The target was limonene-1,2-epoxide hydrolase from Actinomycetes.

Target sequence: MSNEAVVRAFLKGMEQPLSKVPAHLRASMTDDAVWGNSGFPPCVGIEDIVSKHEMSGEVFGDYVLTAEVFHLAEGPDGVVFTERVDVGRTQAGEEILTVQVVGVFEVRDGKIARWTDYFDPRGLLAGLSELPDVEAYFTGKK

Starting antibody Fv, numbered sequentially along each chain: VH: QVQLQESGPGLVKPSETLSLTCTVSGFSSDFLVIHWVRQAPGKGLEWLGVILRSGFAGYNTPFTSRLTISVDTSKNQFSLKLSSVTAADTAVYYCARGYNGALDHWGQGTLVTVSS VL: EIVLTQSPDFQSVTPKEKVTITCRASQNVGDSLHWYQQKPDQSPKLLIKHADELVSGIPSRFSGSGSGTDFTLTINSLEAEDAATYYCQQIATPPATFGQGTKLEIK

However plausible, the structures and binding effects described here were computed, not measured.

## Round 1: VH Gly58

With valine in place of VH Gly58, in CDR-H2, the design ranked far better and became the parent sequence. The starting Fv could not be placed reliably on the target, whereas Val58 rested against target Pro132. Valine may have helped by adding nonpolar surface or by stiffening a flexible backbone.

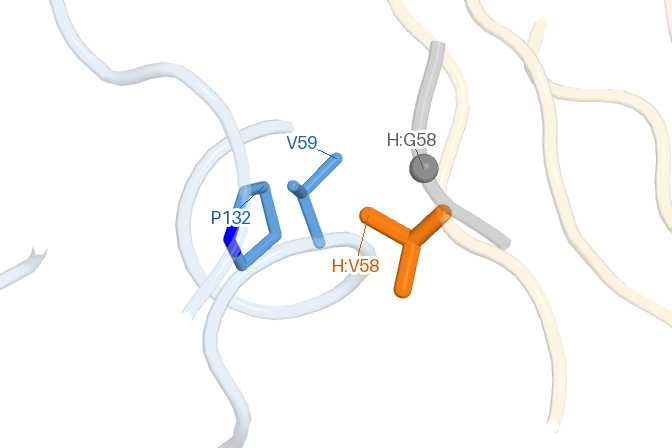
Valine (orange) in place of VH Gly58 (gray), with target Val59 and Pro132 (blue). Here and below, any dashes link polar atoms that lie close in one sampled model; the text follows the consensus of the predictions, so the two can differ.

## Round 2: VL Ile91

Serine in place of VL Ile91, in CDR-L3, was predicted to bind far better and was kept. Isoleucine had only grazed target Glu58, Gly61 and Asp62, while serine formed a main-chain hydrogen bond with the Asp62 backbone. Removing the beta-branched side chain perhaps let the backbones meet. VH Val50 also reached target Val59, although VH Val58 left Pro132 and VL Glu53 lost its salt bridge to target Lys20.

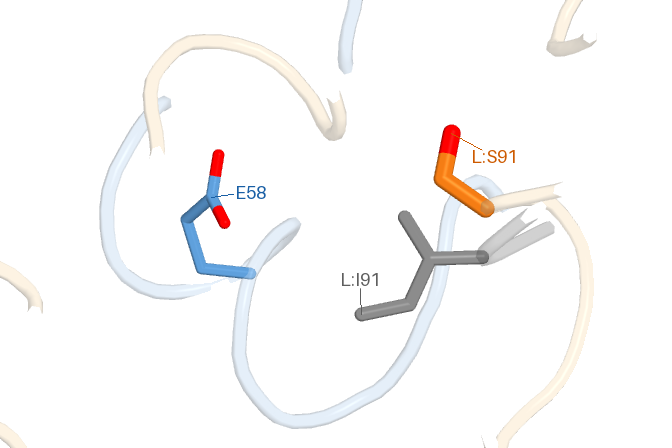
Serine in place of VL Ile91, with target Glu58.

## Round 3: VH Gly98

Asparagine in place of VH Gly98, in CDR-H3, ranked far worse and was dropped. Glycine had lightly brushed target Glu58, and the variant had no dependable binding mode. The loop probably needed glycine's small size or its backbone freedom.

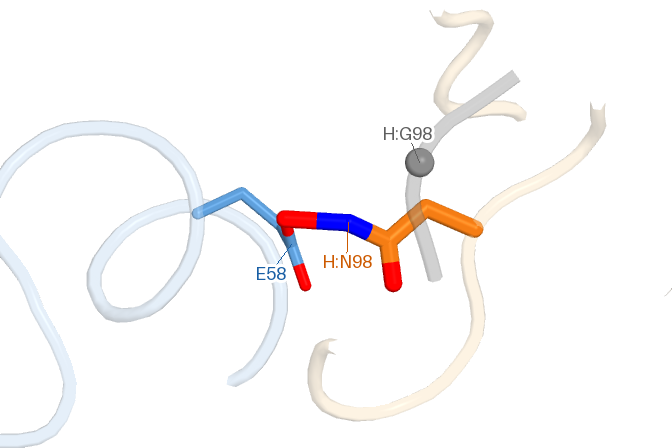
Asparagine in place of VH Gly98, with target Glu58.

## Round 4: VH Phe56

Putting isoleucine in place of VH Phe56, in CDR-H2, gave a design that ranked worse, so phenylalanine stayed. The ring had lain against target Val59, Phe60 and Tyr137, but isoleucine reached only Tyr137, apparently too short to span this hydrophobic patch. Nearby, VH Val58 took over from VH Val50 against Val59.

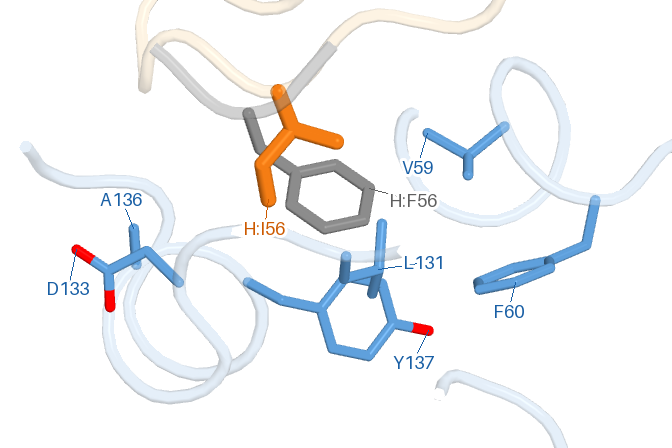
Isoleucine in place of VH Phe56, with target Val59, Phe60 and Tyr137.

## Round 5: VL Ser32

Histidine in place of VL Ser32, in CDR-L1, was predicted to bind far worse and was discarded. Serine had sat against target Asp62, hydrogen bonding to it and to target Gln91. With histidine, the Fv's placement became uncertain, suggesting that the ring overfilled a tight polar site.

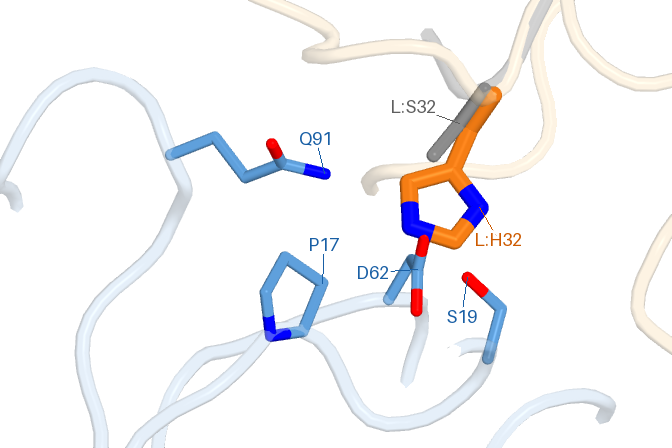
Histidine in place of VL Ser32, overlaid on the parent pose with target Asp62 and Gln91.

## Round 6: VH Gly98

With tyrosine in place of VH Gly98, the design ranked far worse, and the parent sequence stood. Glycine's faint contact with target Glu58 gave way to a complex that could not be modelled with confidence. As with asparagine, a side chain here may have crowded or reshaped CDR-H3.

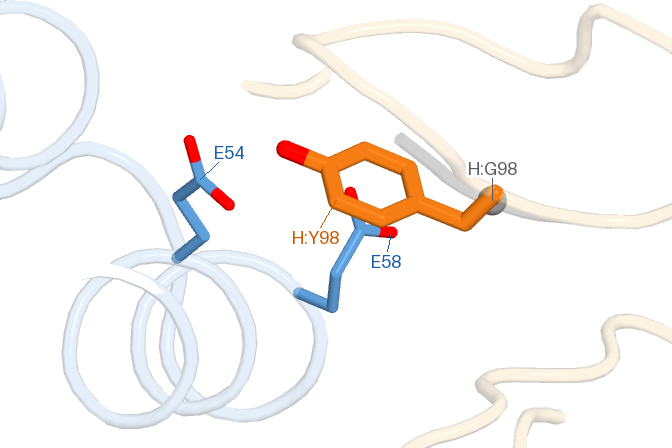
Tyrosine in place of VH Gly98, overlaid on the parent pose with target Glu54 and Glu58.

## Round 7: VH Arg53 and VL Ser91

This round combined phenylalanine in place of VH Arg53, in CDR-H2, with histidine in place of VL Ser91. The design ranked better and became the parent sequence.

Arginine had made no lasting contact, whereas Phe53 leaned on target Lys141 and Lys142, plausibly because a neutral ring can lie along lysine's carbon chain without charge repulsion. In CDR-H1, VH Asp30 and Phe31 gained contact with Lys141, and Asp30 formed a backbone-to-backbone hydrogen bond with Lys142. VL His91 kept the bond to target Asp62 and added packing against target Glu58. Meanwhile, VH Val50 left target Val59 and VH Phe56 left target Phe60. Neither substitution could be credited alone.

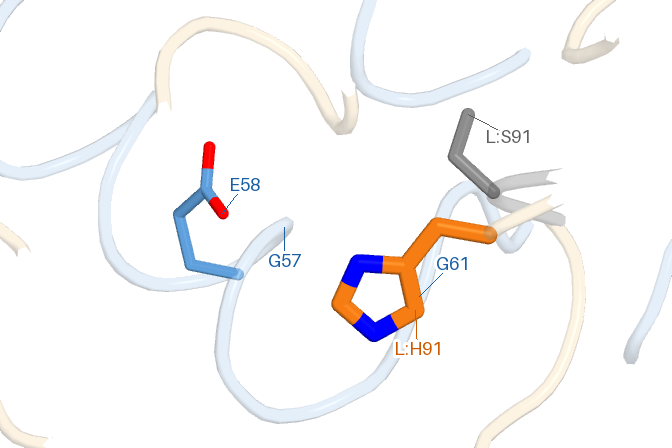
Histidine in place of VL Ser91, with target Gly57, Glu58 and Gly61.

## Round 8: VH Asn100 and VL His91

Leucine in place of VH Asn100, in CDR-H3, together with serine in place of VL His91, ranked worse, and neither was kept. Leucine preserved the backbone hydrogen bond to target Glu58 and added contact with target Ser19 and Glu54, while serine gave up histidine's packing on Glu58. CDR-H2 gained contacts, but the CDR-H1 contacts from round 7 disappeared. The losses may have outweighed the gains, though either substitution could have been responsible.

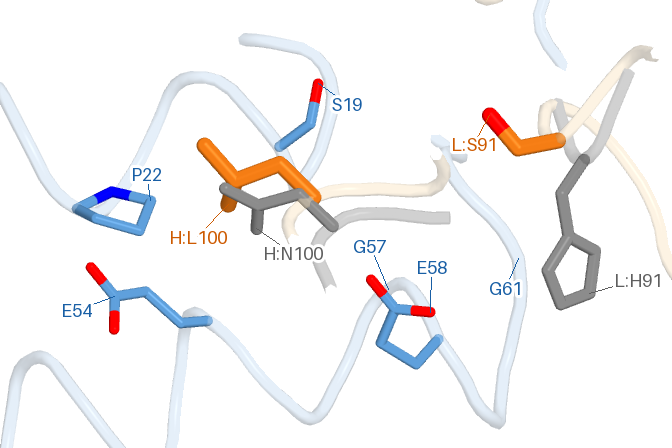
Leucine in place of VH Asn100 and serine in place of VL His91, with target Ser19, Glu54 and Glu58.

## Round 9: VH Phe56

Isoleucine in place of VH Phe56, now on the newer parent sequence, again ranked worse and was dropped. The ring had covered target Val59, Leu125, Leu128, Asp133, Ala136 and Tyr137, of which isoleucine retained only Ala136 and Tyr137. CDR-H1 also lost contacts with target Lys141 and Lys142. This largely nonpolar surface seemed to prefer a broad side chain.

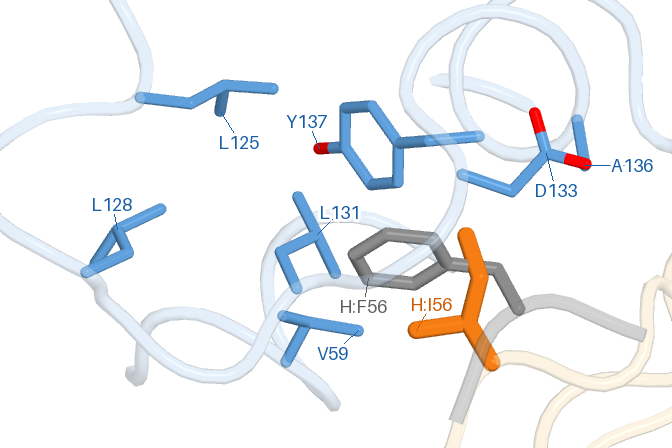
Isoleucine in place of VH Phe56, with target Val59, Leu125, Leu128, Ala136 and Tyr137.

## Round 10: VH Gly98

The design with phenylalanine in place of VH Gly98 was predicted to bind far worse and was set aside. Glycine had just skimmed target Glu58, and again no reliable complex emerged without it. Polar and aromatic replacements had fared alike, pointing to space or backbone geometry as the constraint.

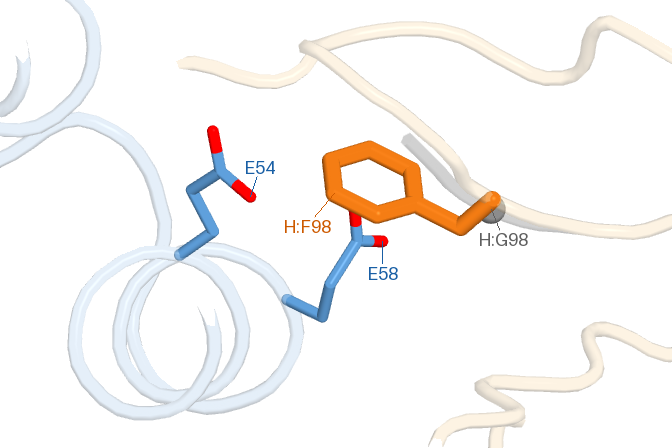
Phenylalanine in place of VH Gly98, overlaid on the parent pose with target Glu54 and Glu58.

## Round 11: VL Asn28

Serine in place of VL Asn28, in CDR-L1, ranked about the same and was not adopted. Asparagine had touched target Gln91 and Ala92 and hydrogen bonded to the Gln91 backbone. Serine kept only Ala92, which VL Gln27 now also reached. The lost bond was presumably minor or compensated.

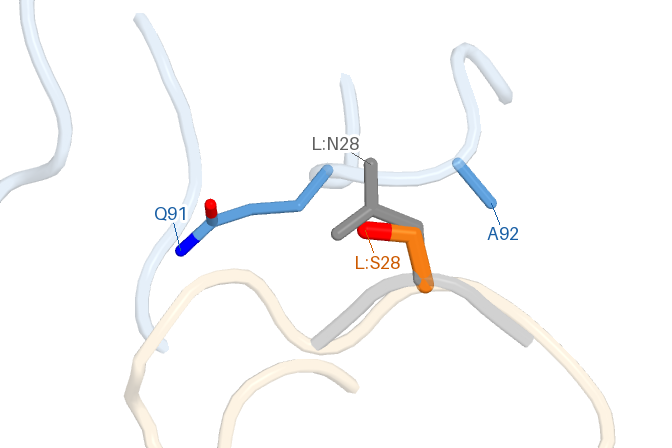
Serine in place of VL Asn28, with target Gln91 and Ala92.

## Round 12: VL Gly30

With aspartate in place of VL Gly30, in CDR-L1, the design ranked far worse, so glycine remained. Aspartate and VL Ala92 both settled against target Gln91, which glycine had hardly reached, so the local contacts did not explain the result. Across the interface, CDR-H1 lost contacts with target Lys141 and Lys142, possibly reflecting a shift of the whole Fv.

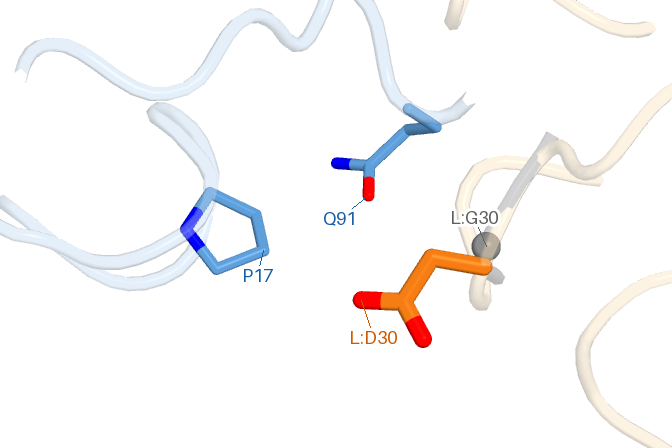
Aspartate in place of VL Gly30, with target Pro17 and Gln91.

## Round 13: VH Asp30 and VH Phe56

Proline in place of VH Asp30 plus methionine in place of VH Phe56 ranked far worse, and both were dropped. Proline, which has no backbone NH, lost aspartate's hold on target Lys141 and Lys142 and merely grazed target Met55. Methionine kept target Val59 and Tyr137 and added Pro132, but missed the rest of the ring's patch. Neighbouring VH residues lost packing too, although VH Tyr99 and VL His91 gained hydrogen bonds. The substitutions' separate costs remained unknown.

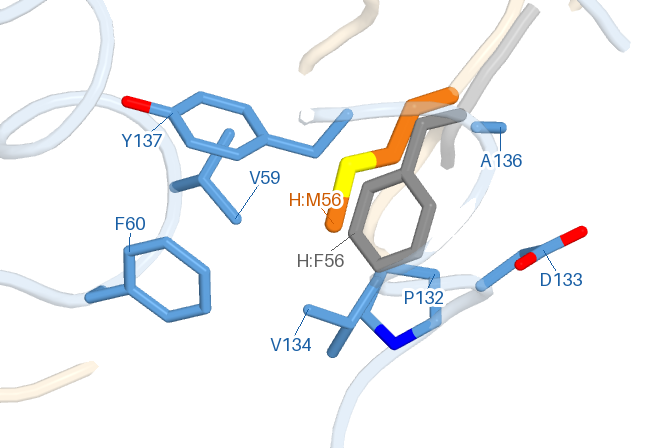
Methionine in place of VH Phe56, with target Val59, Pro132 and Tyr137.

## Round 14: VL His91 and VL Pro94

Leucine in place of both VL His91 and VL Pro94, in CDR-L3, was predicted to bind far worse, leaving the parent sequence unchanged. Leu91 reproduced histidine's contacts, while Leu94 met target Val59 and Phe60 instead of Phe60 and Gly61. CDR-H1 again lost contacts with target Lys141 and Lys142. Removing proline may have loosened CDR-L3, but neither substitution was tested alone.

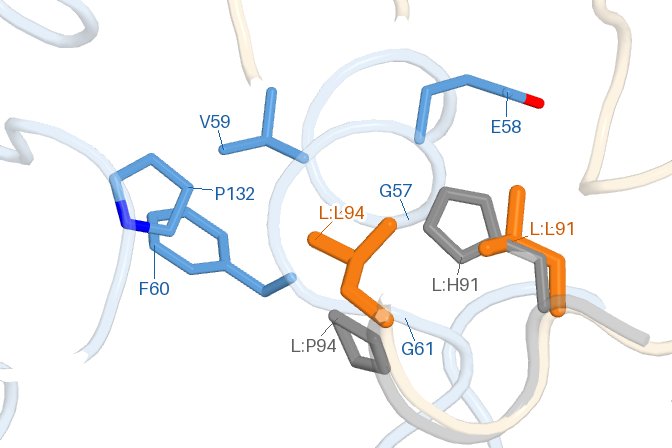
Leucine in place of VL His91 and VL Pro94, with target Glu58, Val59, Phe60 and Gly61.

## Round 15: VL Asp31

Leucine in place of VL Asp31, in CDR-L1, ranked worse and was not kept. Aspartate had formed a salt bridge with target Lys20 while lying near the like-charged target Asp62. Leucine scarcely met Lys20, and VH Phe53 parted from target Lys141 and Lys142. The salt bridge was probably worth more than relief from the repulsion.

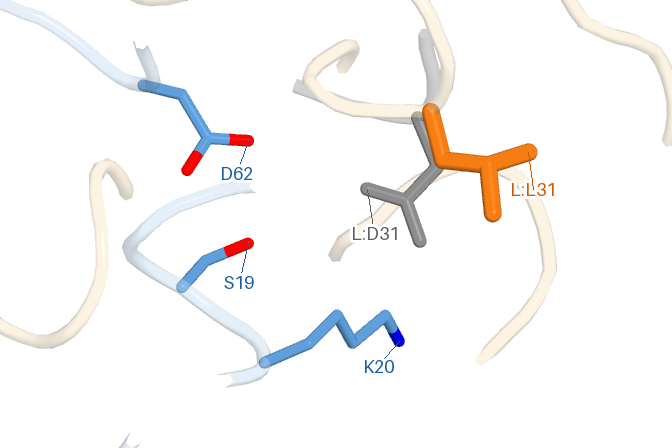
Leucine in place of VL Asp31, with target Ser19, Lys20 and Asp62.

## What the predictions favored

The best design came from round 7 and ranked far better than the start, with a confidently modelled interface. It carried phenylalanine in place of VH Arg53, valine in place of VH Gly58 and histidine in place of VL Ile91.

Final sequence: VH: QVQLQESGPGLVKPSETLSLTCTVSGFSSDFLVIHWVRQAPGKGLEWLGVILFSGFAVYNTPFTSRLTISVDTSKNQFSLKLSSVTAADTAVYYCARGYNGALDHWGQGTLVTVSS VL: EIVLTQSPDFQSVTPKEKVTITCRASQNVGDSLHWYQQKPDQSPKLLIKHADELVSGIPSRFSGSGSGTDFTLTINSLEAEDAATYYCQQHATPPATFGQGTKLEIK

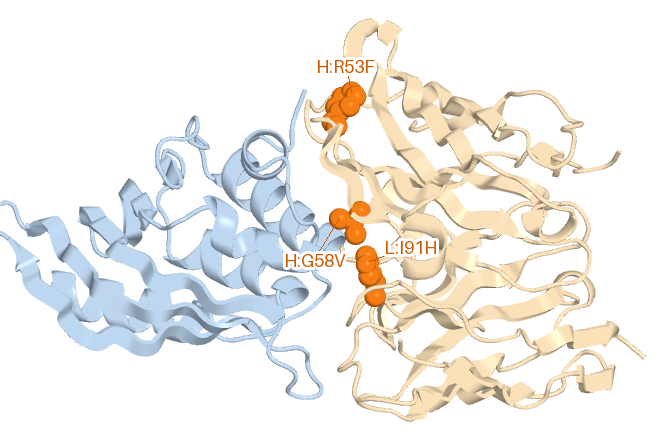
The final complex, with the target pale blue, the binder pale orange and the substituted side chains as orange spheres.

The predictions favored a polar centre around the target's Glu58 and Asp62. Glu58 took hydrogen bonds from VH His35 and the backbone of VH Tyr99 through Gly101, with glycine preferred at VH 98. Asp62 paired with the backbone of VL His91 and Ala92 and with the small, polar VL Ser32.

Around that centre, they favored an aromatic ring at VH 56 for the hydrophobic patch and an acid at VL 31 for target Lys20. Contact from VH Asp30, Phe31 and Phe53 to target Lys141 and Lys142 accompanied the best ranking and eroded in many poorer variants. Valine was preferred to glycine at VH 58, even though its initial contact did not last.

The substitutions to avoid, on these predictions, were larger residues at VH Gly98 or VL Ser32, aspartate at VL 30, leucine at VL 31, and isoleucine at VH 56 or VL 91.